# Fitting a helical minibinder to a BON domain

A phenylalanine sits on one helix of a BON domain-containing protein from a Caldilineaceae bacterium, offering its flat, oily ring to a partner. That protein is our target, and the site also takes in a loop leucine, an arginine and several other polar residues.

Target sequence: MRIPFLTKRFNDNALDQCVMVSLESDGLIDVTRLAIKSDNGVITIAGRTRNVFEKKRVGNVAQQGLDAAGLRFQQIVDRIVIE

Starting minibinder, 84 residues long: SSAALRREYDRLFREIERLYDNYSKLFGRFFKLRAARLAAAQAGNKKLEKKVSKQIKKLEKIIKKSQKKIRKLLKKHEKVAKKL

Co-folded model of the target and the binder:
Amino acid sequence: MRIPFLTKRFNDNALDQCVMVSLESDGLIDVTRLAIKSDNGVITIAGRTRNVFEKKRVGNVAQQGLDAAGLRFQQIVDRIVIE
Amino acid sequence: SSAALRREYDRLFREIERLYDNYSKLFGRFFKLRAARLAAAQAGNKKLEKKVSKQIKKLEKIIKKSQKKIRKLLKKHEKVAKKL
Repeated sequence: MRIPFLTKRFNDNALDQCVMVSLESDGLIDVTRLAIKSDNGVITIAGRTRNVFEKKRVGNVAQQGLDAAGLRFQQIVDRIVIE
Repeated sequence: SSAALRREYDRLFREIERLYDNYSKLFGRFFKLRAARLAAAQAGNKKLEKKVSKQIKKLEKIIKKSQKKIRKLLKKHEKVAKKL
């Protein structure tokens, strides 16, 4: 016997907004070259950064912002290409 | 490229990593202070709200100085990388 329905585990819109706001506030990240999309708690960050330090920073800032907001998520997937 | 250029590249890389780690700590403090300011505003504690706002302004100045230092080292690191 199955439970009649499953509640949504993650608020993907809140995840996308939190990550974008956190990245915008950093001052060392060019968010205009990034795209954030969450699907069932899996947060994909794609786009381009100028160097390895900015790429690593993006993941750290997203994590810090999500933790500060107390939002649950599954994982952050880094699809960023360095140019 | 010489061994000296490679050593300078590695030195700059490590220094930039150290500065980014410190920058992450500064932003952690920044997020905490913004949360404290919001809590003070919600509680109607205008004196505390003003006090925390002053702390945020001081931290923003430190953050801006850190940003300038990181940008300088990134430029220097790029120049060395091009010579390799």

Every structure and outcome here is computed rather than measured, so real binding may differ. The binder meets the target with two helices, and each round makes substitutions in the best design so far.

## Round 1: G28N

Gly28, on the binder's first helix, only grazes the target's Gln64. Predicted affinity after G28N shows no real departure from the starting design, so glycine stays. Asparagine merely brushes Gln64 too, apparently adding little.

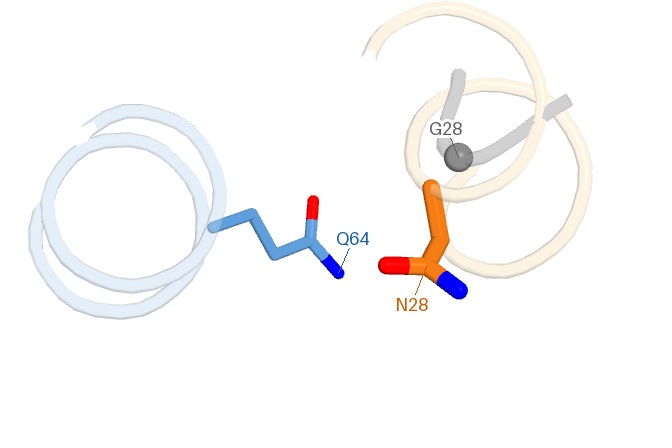
G28N beside Gln64, with the old side chain in gray, the new one in orange and the target in blue. The close-ups each come from a single predicted structure, whose polar contacts are dashed; some don't hold up in repeat predictions, and the text doesn't count them.

## Round 2: Y20K and F27M

The binder's Tyr20 rests against target residues Leu28, Phe53 and Arg57, while its Phe27 lies on Ser25 and Asp26. Per the model, binding after Y20K and F27M moves sharply downward, and the pair is dropped.

The variant cannot be placed reliably on the target. Trading a ring for a positive charge near Arg57 could be costly, though this round alone cannot separate the substitutions.

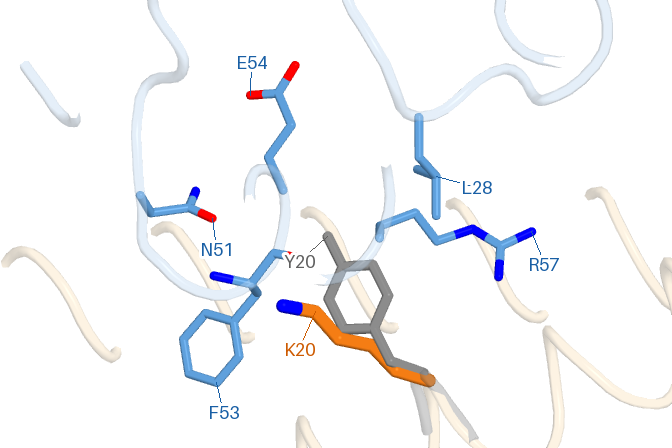
Y20K laid onto the earlier design's pose, near target residues including Leu28, Phe53 and Arg57.

## Round 3: F27M

F27M now comes alone, replacing the ring that lies on the target's Ser25 and Asp26. This binder is predicted to bind far more strongly, and it becomes the best design so far.

Met27 leans on the target's Arg57. The binder's Tyr23 gains packing and a hydrogen bond with target Asp26, and its Ser24 gains a hydrogen bond to Gln64. Flexible methionine may fit this polar surface better than a rigid ring does. The result also points to Lys20 as the problem in round 2.

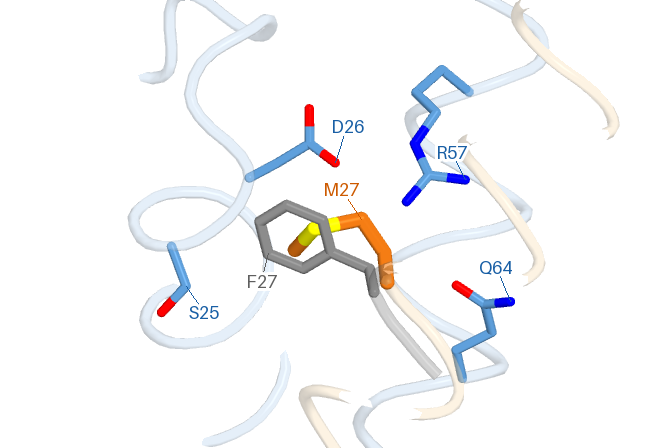
F27M among the target's Ser25, Asp26, Arg57 and Gln64.

## Round 4: Y20F and K46A

Y20F removes the hydroxyl from the ring touching the target's Leu28, Phe53 and Arg57, and K46A trims a second-helix lysine with no lasting target contact. When both are introduced, the modelled complex is about as tight as before, and neither is kept.

Phe20 retains the same partners. The contacts that binder residues Tyr23 and Ser24 just gained disappear, so they probably do not explain round 3 on their own.

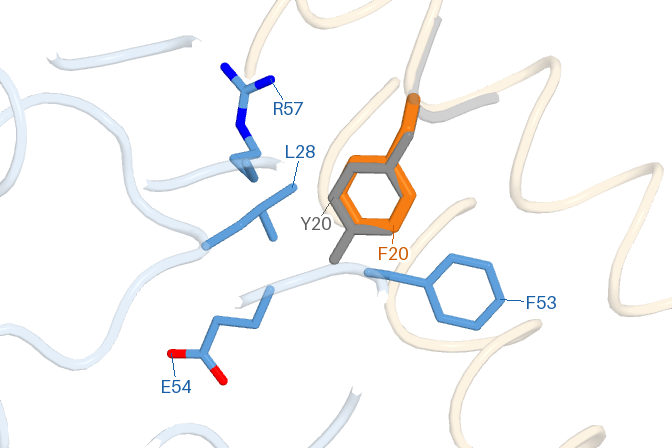
Y20F with the target's Leu28, Phe53, Glu54 and Arg57.

## Round 5: E17N and I70Y

The binder's Glu17 skims the target's Phe53, and Ile70, on its second helix, sits against target Leu28. The variant with E17N and I70Y behaves as a badly compromised binder in the prediction and is set aside.

Tyr70 keeps Leu28 and hydrogen bonds to target Arg57. Although other contacts appear, the binder's Tyr20 leaves Leu28 and Phe53, and its Phe13 leaves target Val52. The bulkier tyrosine may disturb the hydrophobic packing, but Asn17 could share the blame.

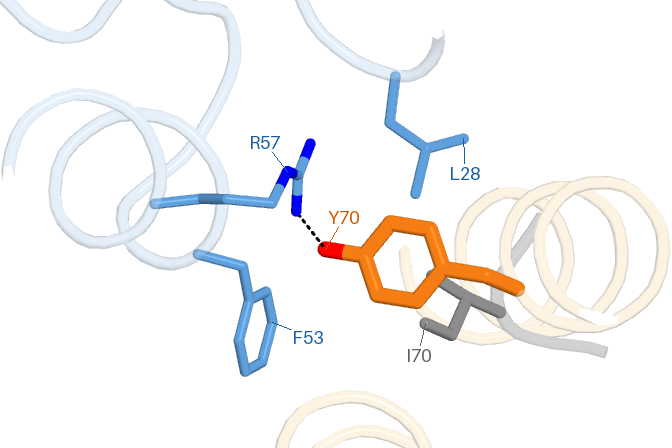
I70Y with the target's Leu28, Phe53 and Arg57.

## Round 6: F13Y and R71K

The binder's Phe13 covers the target's Val52 and Phe53. Its Arg71 touches Leu28 in the target loop and hydrogen bonds to the backbone of neighboring Gly27. The bottom line on F13Y with R71K is poorer predicted binding, so both are dropped.

Tyr13 keeps its partners, while Lys71 keeps Leu28 but loses the hydrogen bond. Lysine's shorter reach is a plausible cause, as is a new hydroxyl beside an oily patch.

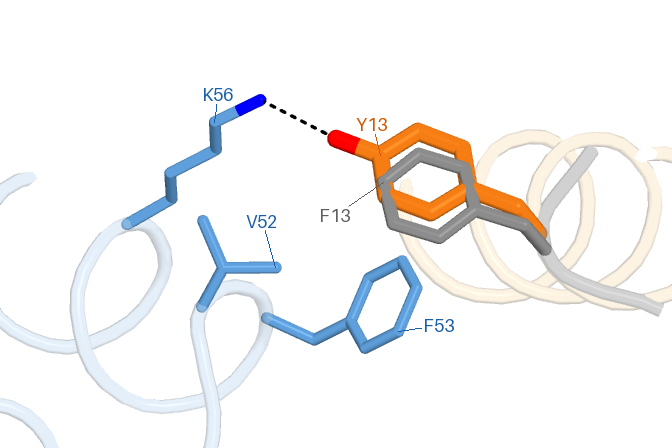
F13Y beside the target's Val52, Phe53 and Lys56.

## Round 7: Y20F

Y20F returns by itself, altering the ring that meets the target's Leu28, Phe53 and Arg57. Expected affinity is essentially level with the best design so far, and tyrosine stays.

As in round 4, the ring's packing survives while the added contacts of binder Tyr23 and Ser24 go. The hydroxyl looks dispensable.

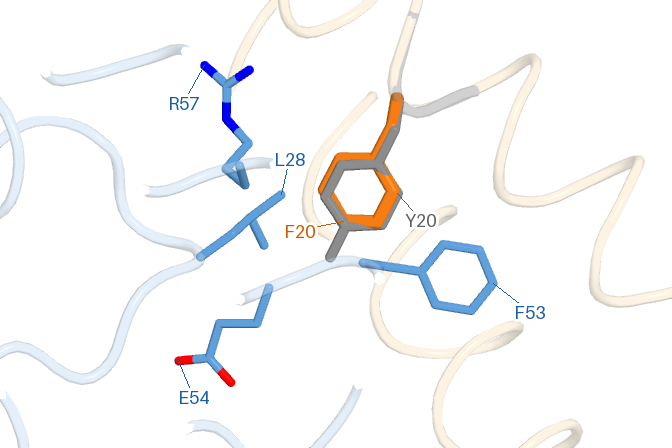
Y20F against the target's Leu28, Phe53, Glu54 and Arg57.

## Round 8: F13H and Y20W

These substitutions change two binder rings touching the target's Phe53: Phe13, which also meets Val52, and Tyr20, which also meets Leu28 and Arg57. In the model, F13H and Y20W move binding downward, and neither is retained.

Trp20 holds the same partners, but His13 loses Val52. Smaller, more polar histidine probably covers that patch less well, though tryptophan's bulk may also count.

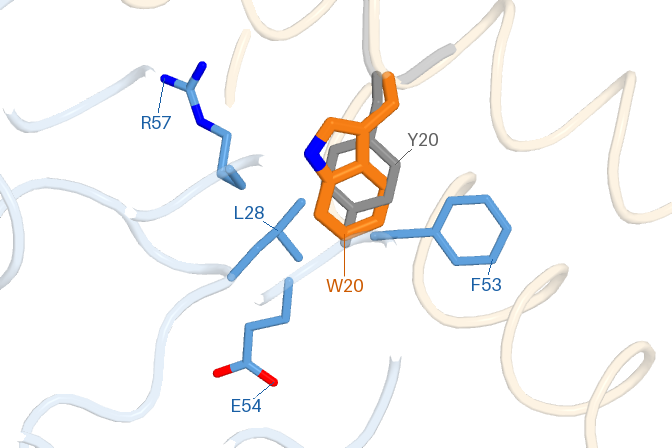
Y20W with the target's Leu28, Phe53, Glu54 and Arg57.

## Round 9: I16L and Q67R

The binder's Ile16 touches target Phe53, while its Gln67 rests on target Leu28 and hydrogen bonds to the backbone of Asp26. With I16L and Q67R, the binder is predicted to bind more strongly, and both join F27M in the best design so far.

Leu16 still meets Phe53. Arg67 keeps glutamine's contacts and adds packing on target Gly27, although binder Tyr20 slips off Leu28 and Tyr23 loses its added Asp26 contacts. A long, positive side chain may suit a loop beside an acidic residue, but leucine's different shape could contribute too.

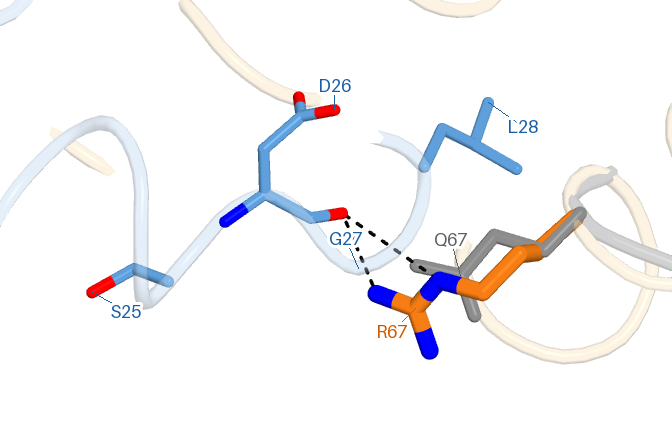
Q67R along the target's Ser25, Asp26, Gly27 and Leu28.

## Round 10: F31Y

The binder's Phe31 now nestles among the target's Ser22, Val61, Gln64 and Gly65. When F31Y is introduced, the computed complex is weaker, so phenylalanine stays.

Tyr31 loses that packing and only brushes target Ser25. Hydrogen bonds from binder Arg34 to Ser25 and from the Ser24 backbone to Gln64 also vanish. The hollow seems to have no room or partner for a hydroxyl.

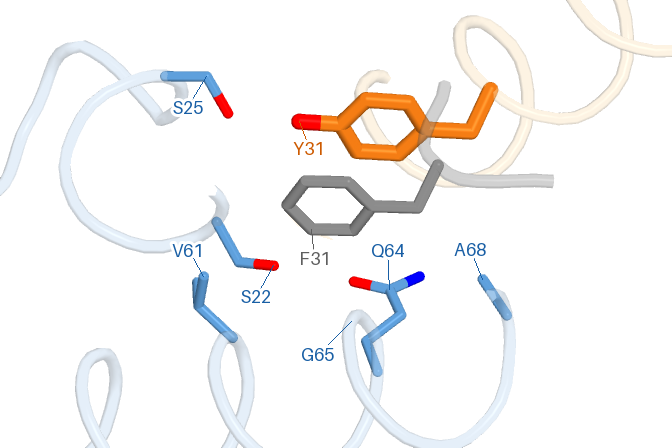
F31Y among the target's Ser22, Ser25, Val61, Gln64, Gly65 and Ala68.

## Round 11: K69E

K69E reverses the charge of a second-helix lysine that has no regular partner on the target. The variant behaves in the model much like the best design so far and is not adopted. Glu69 also stays clear, which likely explains the indifference.

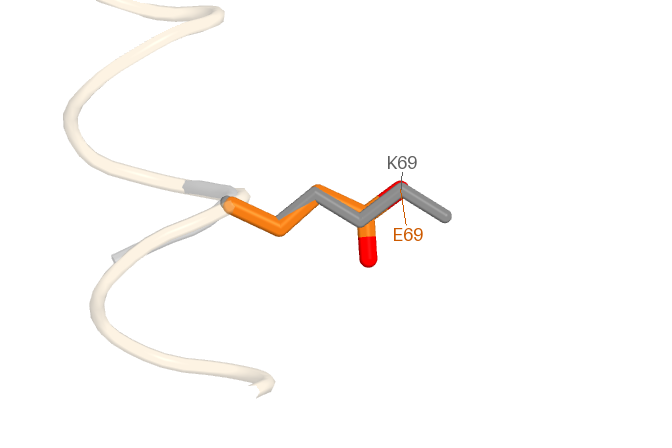
K69E, with no target residue near enough to draw.

## Round 12: E17H and S24N

The binder's Glu17 lightly touches target Phe53. Its Ser24 hydrogen bonds to target Arg57 and, through its own backbone, to Gln64. The upshot of E17H with S24N is largely unaffected predicted binding, and neither is carried forward.

His17 grazes the target's Phe53 and Lys56. Asn24 keeps serine's bonds, adds another to Gln64 and touches target Asn60, while binder Phe31 loses Gly65. New polar contacts may only repay the cost of displacing water.

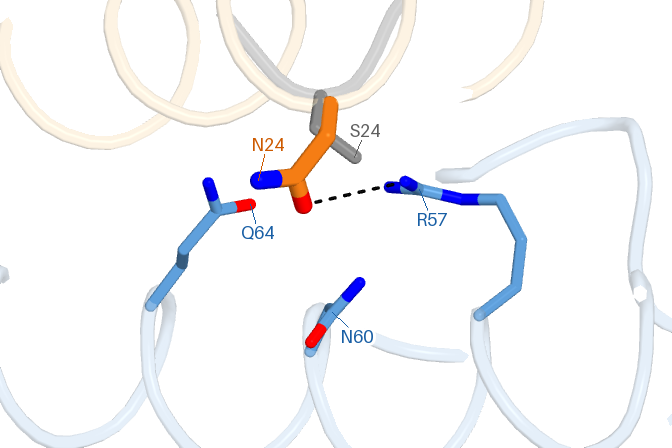
S24N with the target's Arg57, Asn60 and Gln64.

## Round 13: R34Q

Arg34, on the binder's first helix, hydrogen bonds to the target's Ser25. Computed affinity after R34Q is about unchanged, and arginine remains. The shorter glutamine finds no lasting contact, suggesting that this bond is worth little.

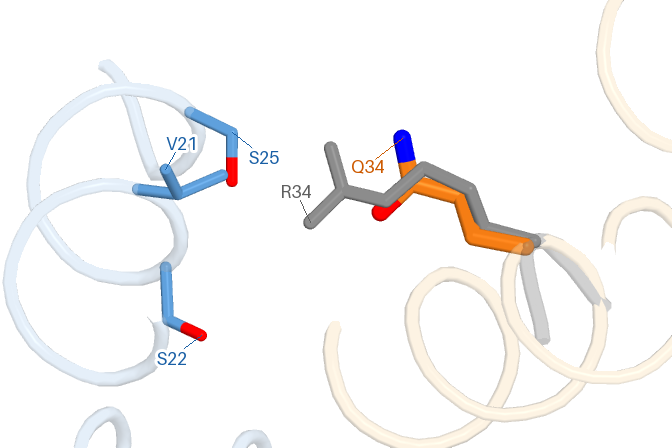
R34Q near the target's Val21, Ser22 and Ser25.

## Round 14: S24N

On its own, S24N replaces the serine bonded to the target's Arg57 and Gln64. According to the model, binding moves neither clearly up nor down, so serine stays.

Asn24 repeats its round 12 contacts, and binder Met27 settles against target Asp26. Either small polar side chain appears adequate here.

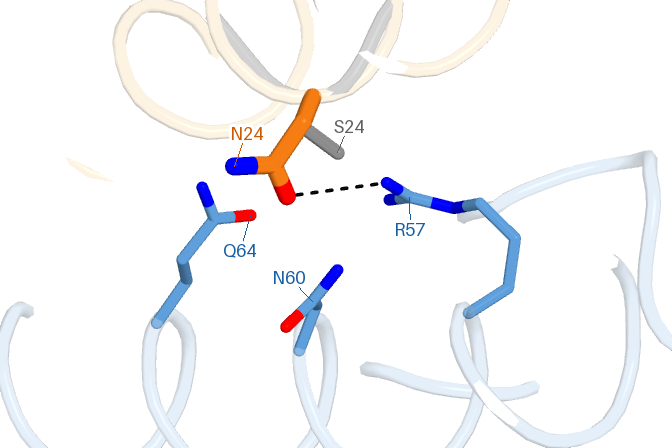
S24N facing the target's Arg57, Asn60 and Gln64.

## Round 15: F30Y and H77W

The binder's Phe30 and His77 make only glancing contact with the target's Ser25 and Phe53, respectively. With F30Y and H77W, it is expected to bind about as strongly as before, and the pair is left behind.

Tyr30 remains marginal. Trp77 lies against target Asn51 and Phe53, while binder Arg34 loses its bond to Ser25. The contacts do not explain why the added packing brings no gain.

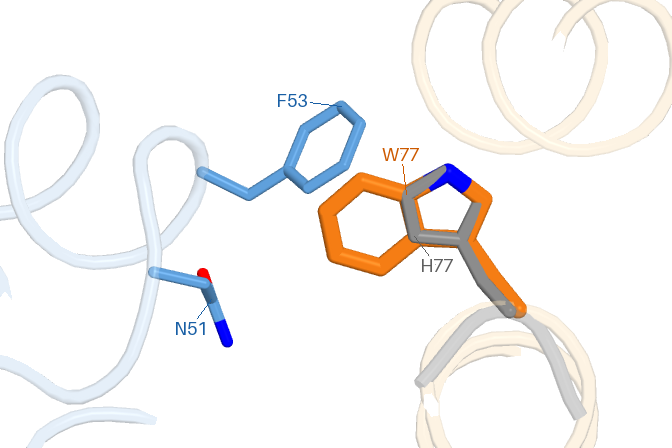
H77W beside the target's Asn51 and Phe53.

## Round 16: E17A and Y20W

The binder's Glu17 skims target Phe53, and its Tyr20, a helical turn away, presses on Phe53 and Arg57. Once E17A and Y20W are introduced, the predicted complex is far weaker, and both are discarded.

Ala17 still grazes Phe53 and Trp20 adds target Leu28, but binder Phe13 loses Val52. That contact also went in round 8, so tryptophan may nudge this end of the helix away, although neither round isolates it.

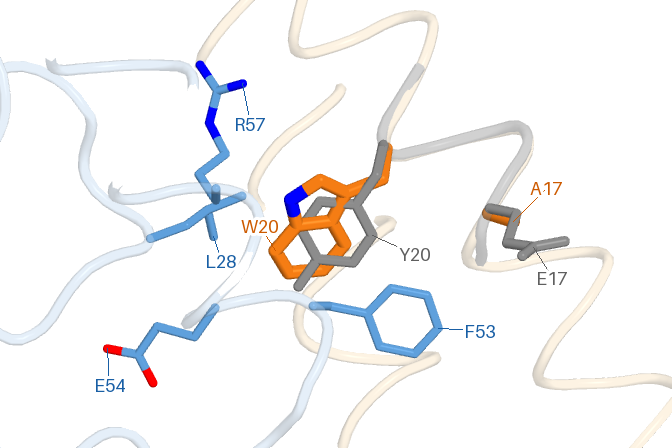
Y20W and E17A with the target's Leu28, Phe53, Glu54 and Arg57.

## Round 17: E78D

Glu78, late in the binder's second helix, forms a salt bridge with the target's Arg50. Variant E78D is modelled as a roughly equivalent binder, and glutamate stays. The shorter aspartate loses the bridge, which probably contributes little at the edge of the site.

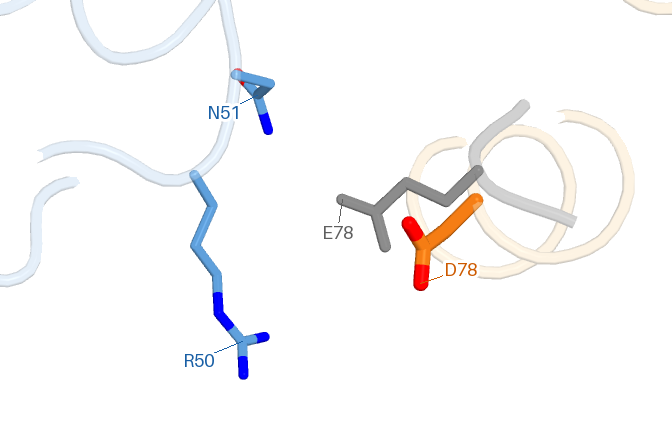
E78D near the target's Arg50 and Asn51.

## Round 18: Y23W and M27S

The binder's Tyr23 hydrogen bonds to the backbone of target Asp26 and lies against Leu28 and Arg57. Its Met27 by now only brushes the target's Ser25, Asp26, Arg57 and Gln64. The verdict on Y23W with M27S is much poorer predicted binding, and neither is kept.

Trp23 touches Asp26 and Arg57 but gives up Leu28 and the backbone bond, while Ser27 hydrogen bonds to Gln64. Losing tyrosine's hold on the loop, methionine's bulk or both could be responsible.

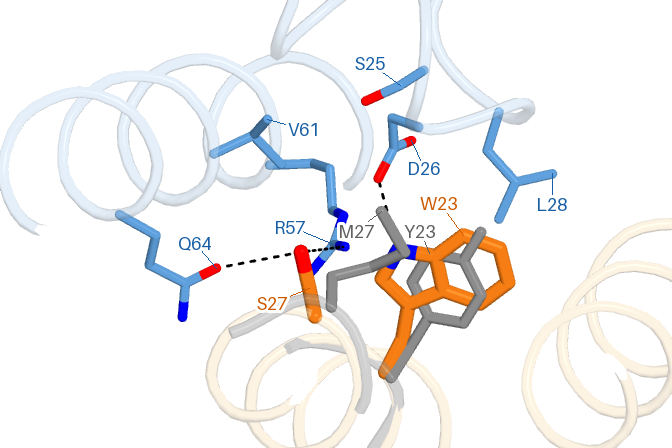
Y23W and M27S among the target's Ser25, Asp26, Leu28, Arg57, Val61 and Gln64.

## What this target wants

The best design overall comes from round 9. It carries I16L, F27M and Q67R, has a confidently modelled interface, and is predicted to bind far better than the start.

Final sequence: SSAALRREYDRLFRELERLYDNYSKLMGRFFKLRAARLAAAQAGNKKLEKKVSKQIKKLEKIIKKSRKKIRKLLKKHEKVAKKL

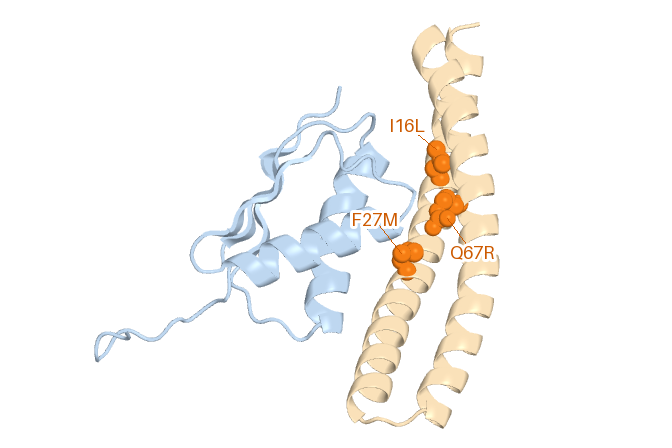
The final complex, with the target in pale blue, the binder in pale orange and the side chains changed by I16L, F27M and Q67R as orange spheres.

The predictions favor hydrophobic cover for the target's Val52 and Phe53, supplied by binder Phe13, Leu16 and either tyrosine or phenylalanine at position 20. Further along that helix, they favor Tyr23 against the target's Asp26 and Leu28, a small polar residue at 24, and phenylalanine at 31 in the hollow by target Val61 and Gly65. Methionine in place of phenylalanine at 27 gives the clearest predicted gain from a single substitution.

On the second helix, the favored arrangement sets Ile70 against target Leu28, with arginines at 67 and 71 bonding to the target backbone at Asp26 and Gly27. These preferences, like those at binder positions 13, 16 and 23, rest on paired substitutions and are less certain.

The predictions argue against lysine at 20 and tyrosine at 31 and, more tentatively, against larger rings at 20, 23 and 70. They are largely indifferent to the outlying polar contacts of binder positions 34 and 78, and favor side chains that fit the central surface closely over those that simply touch more of it.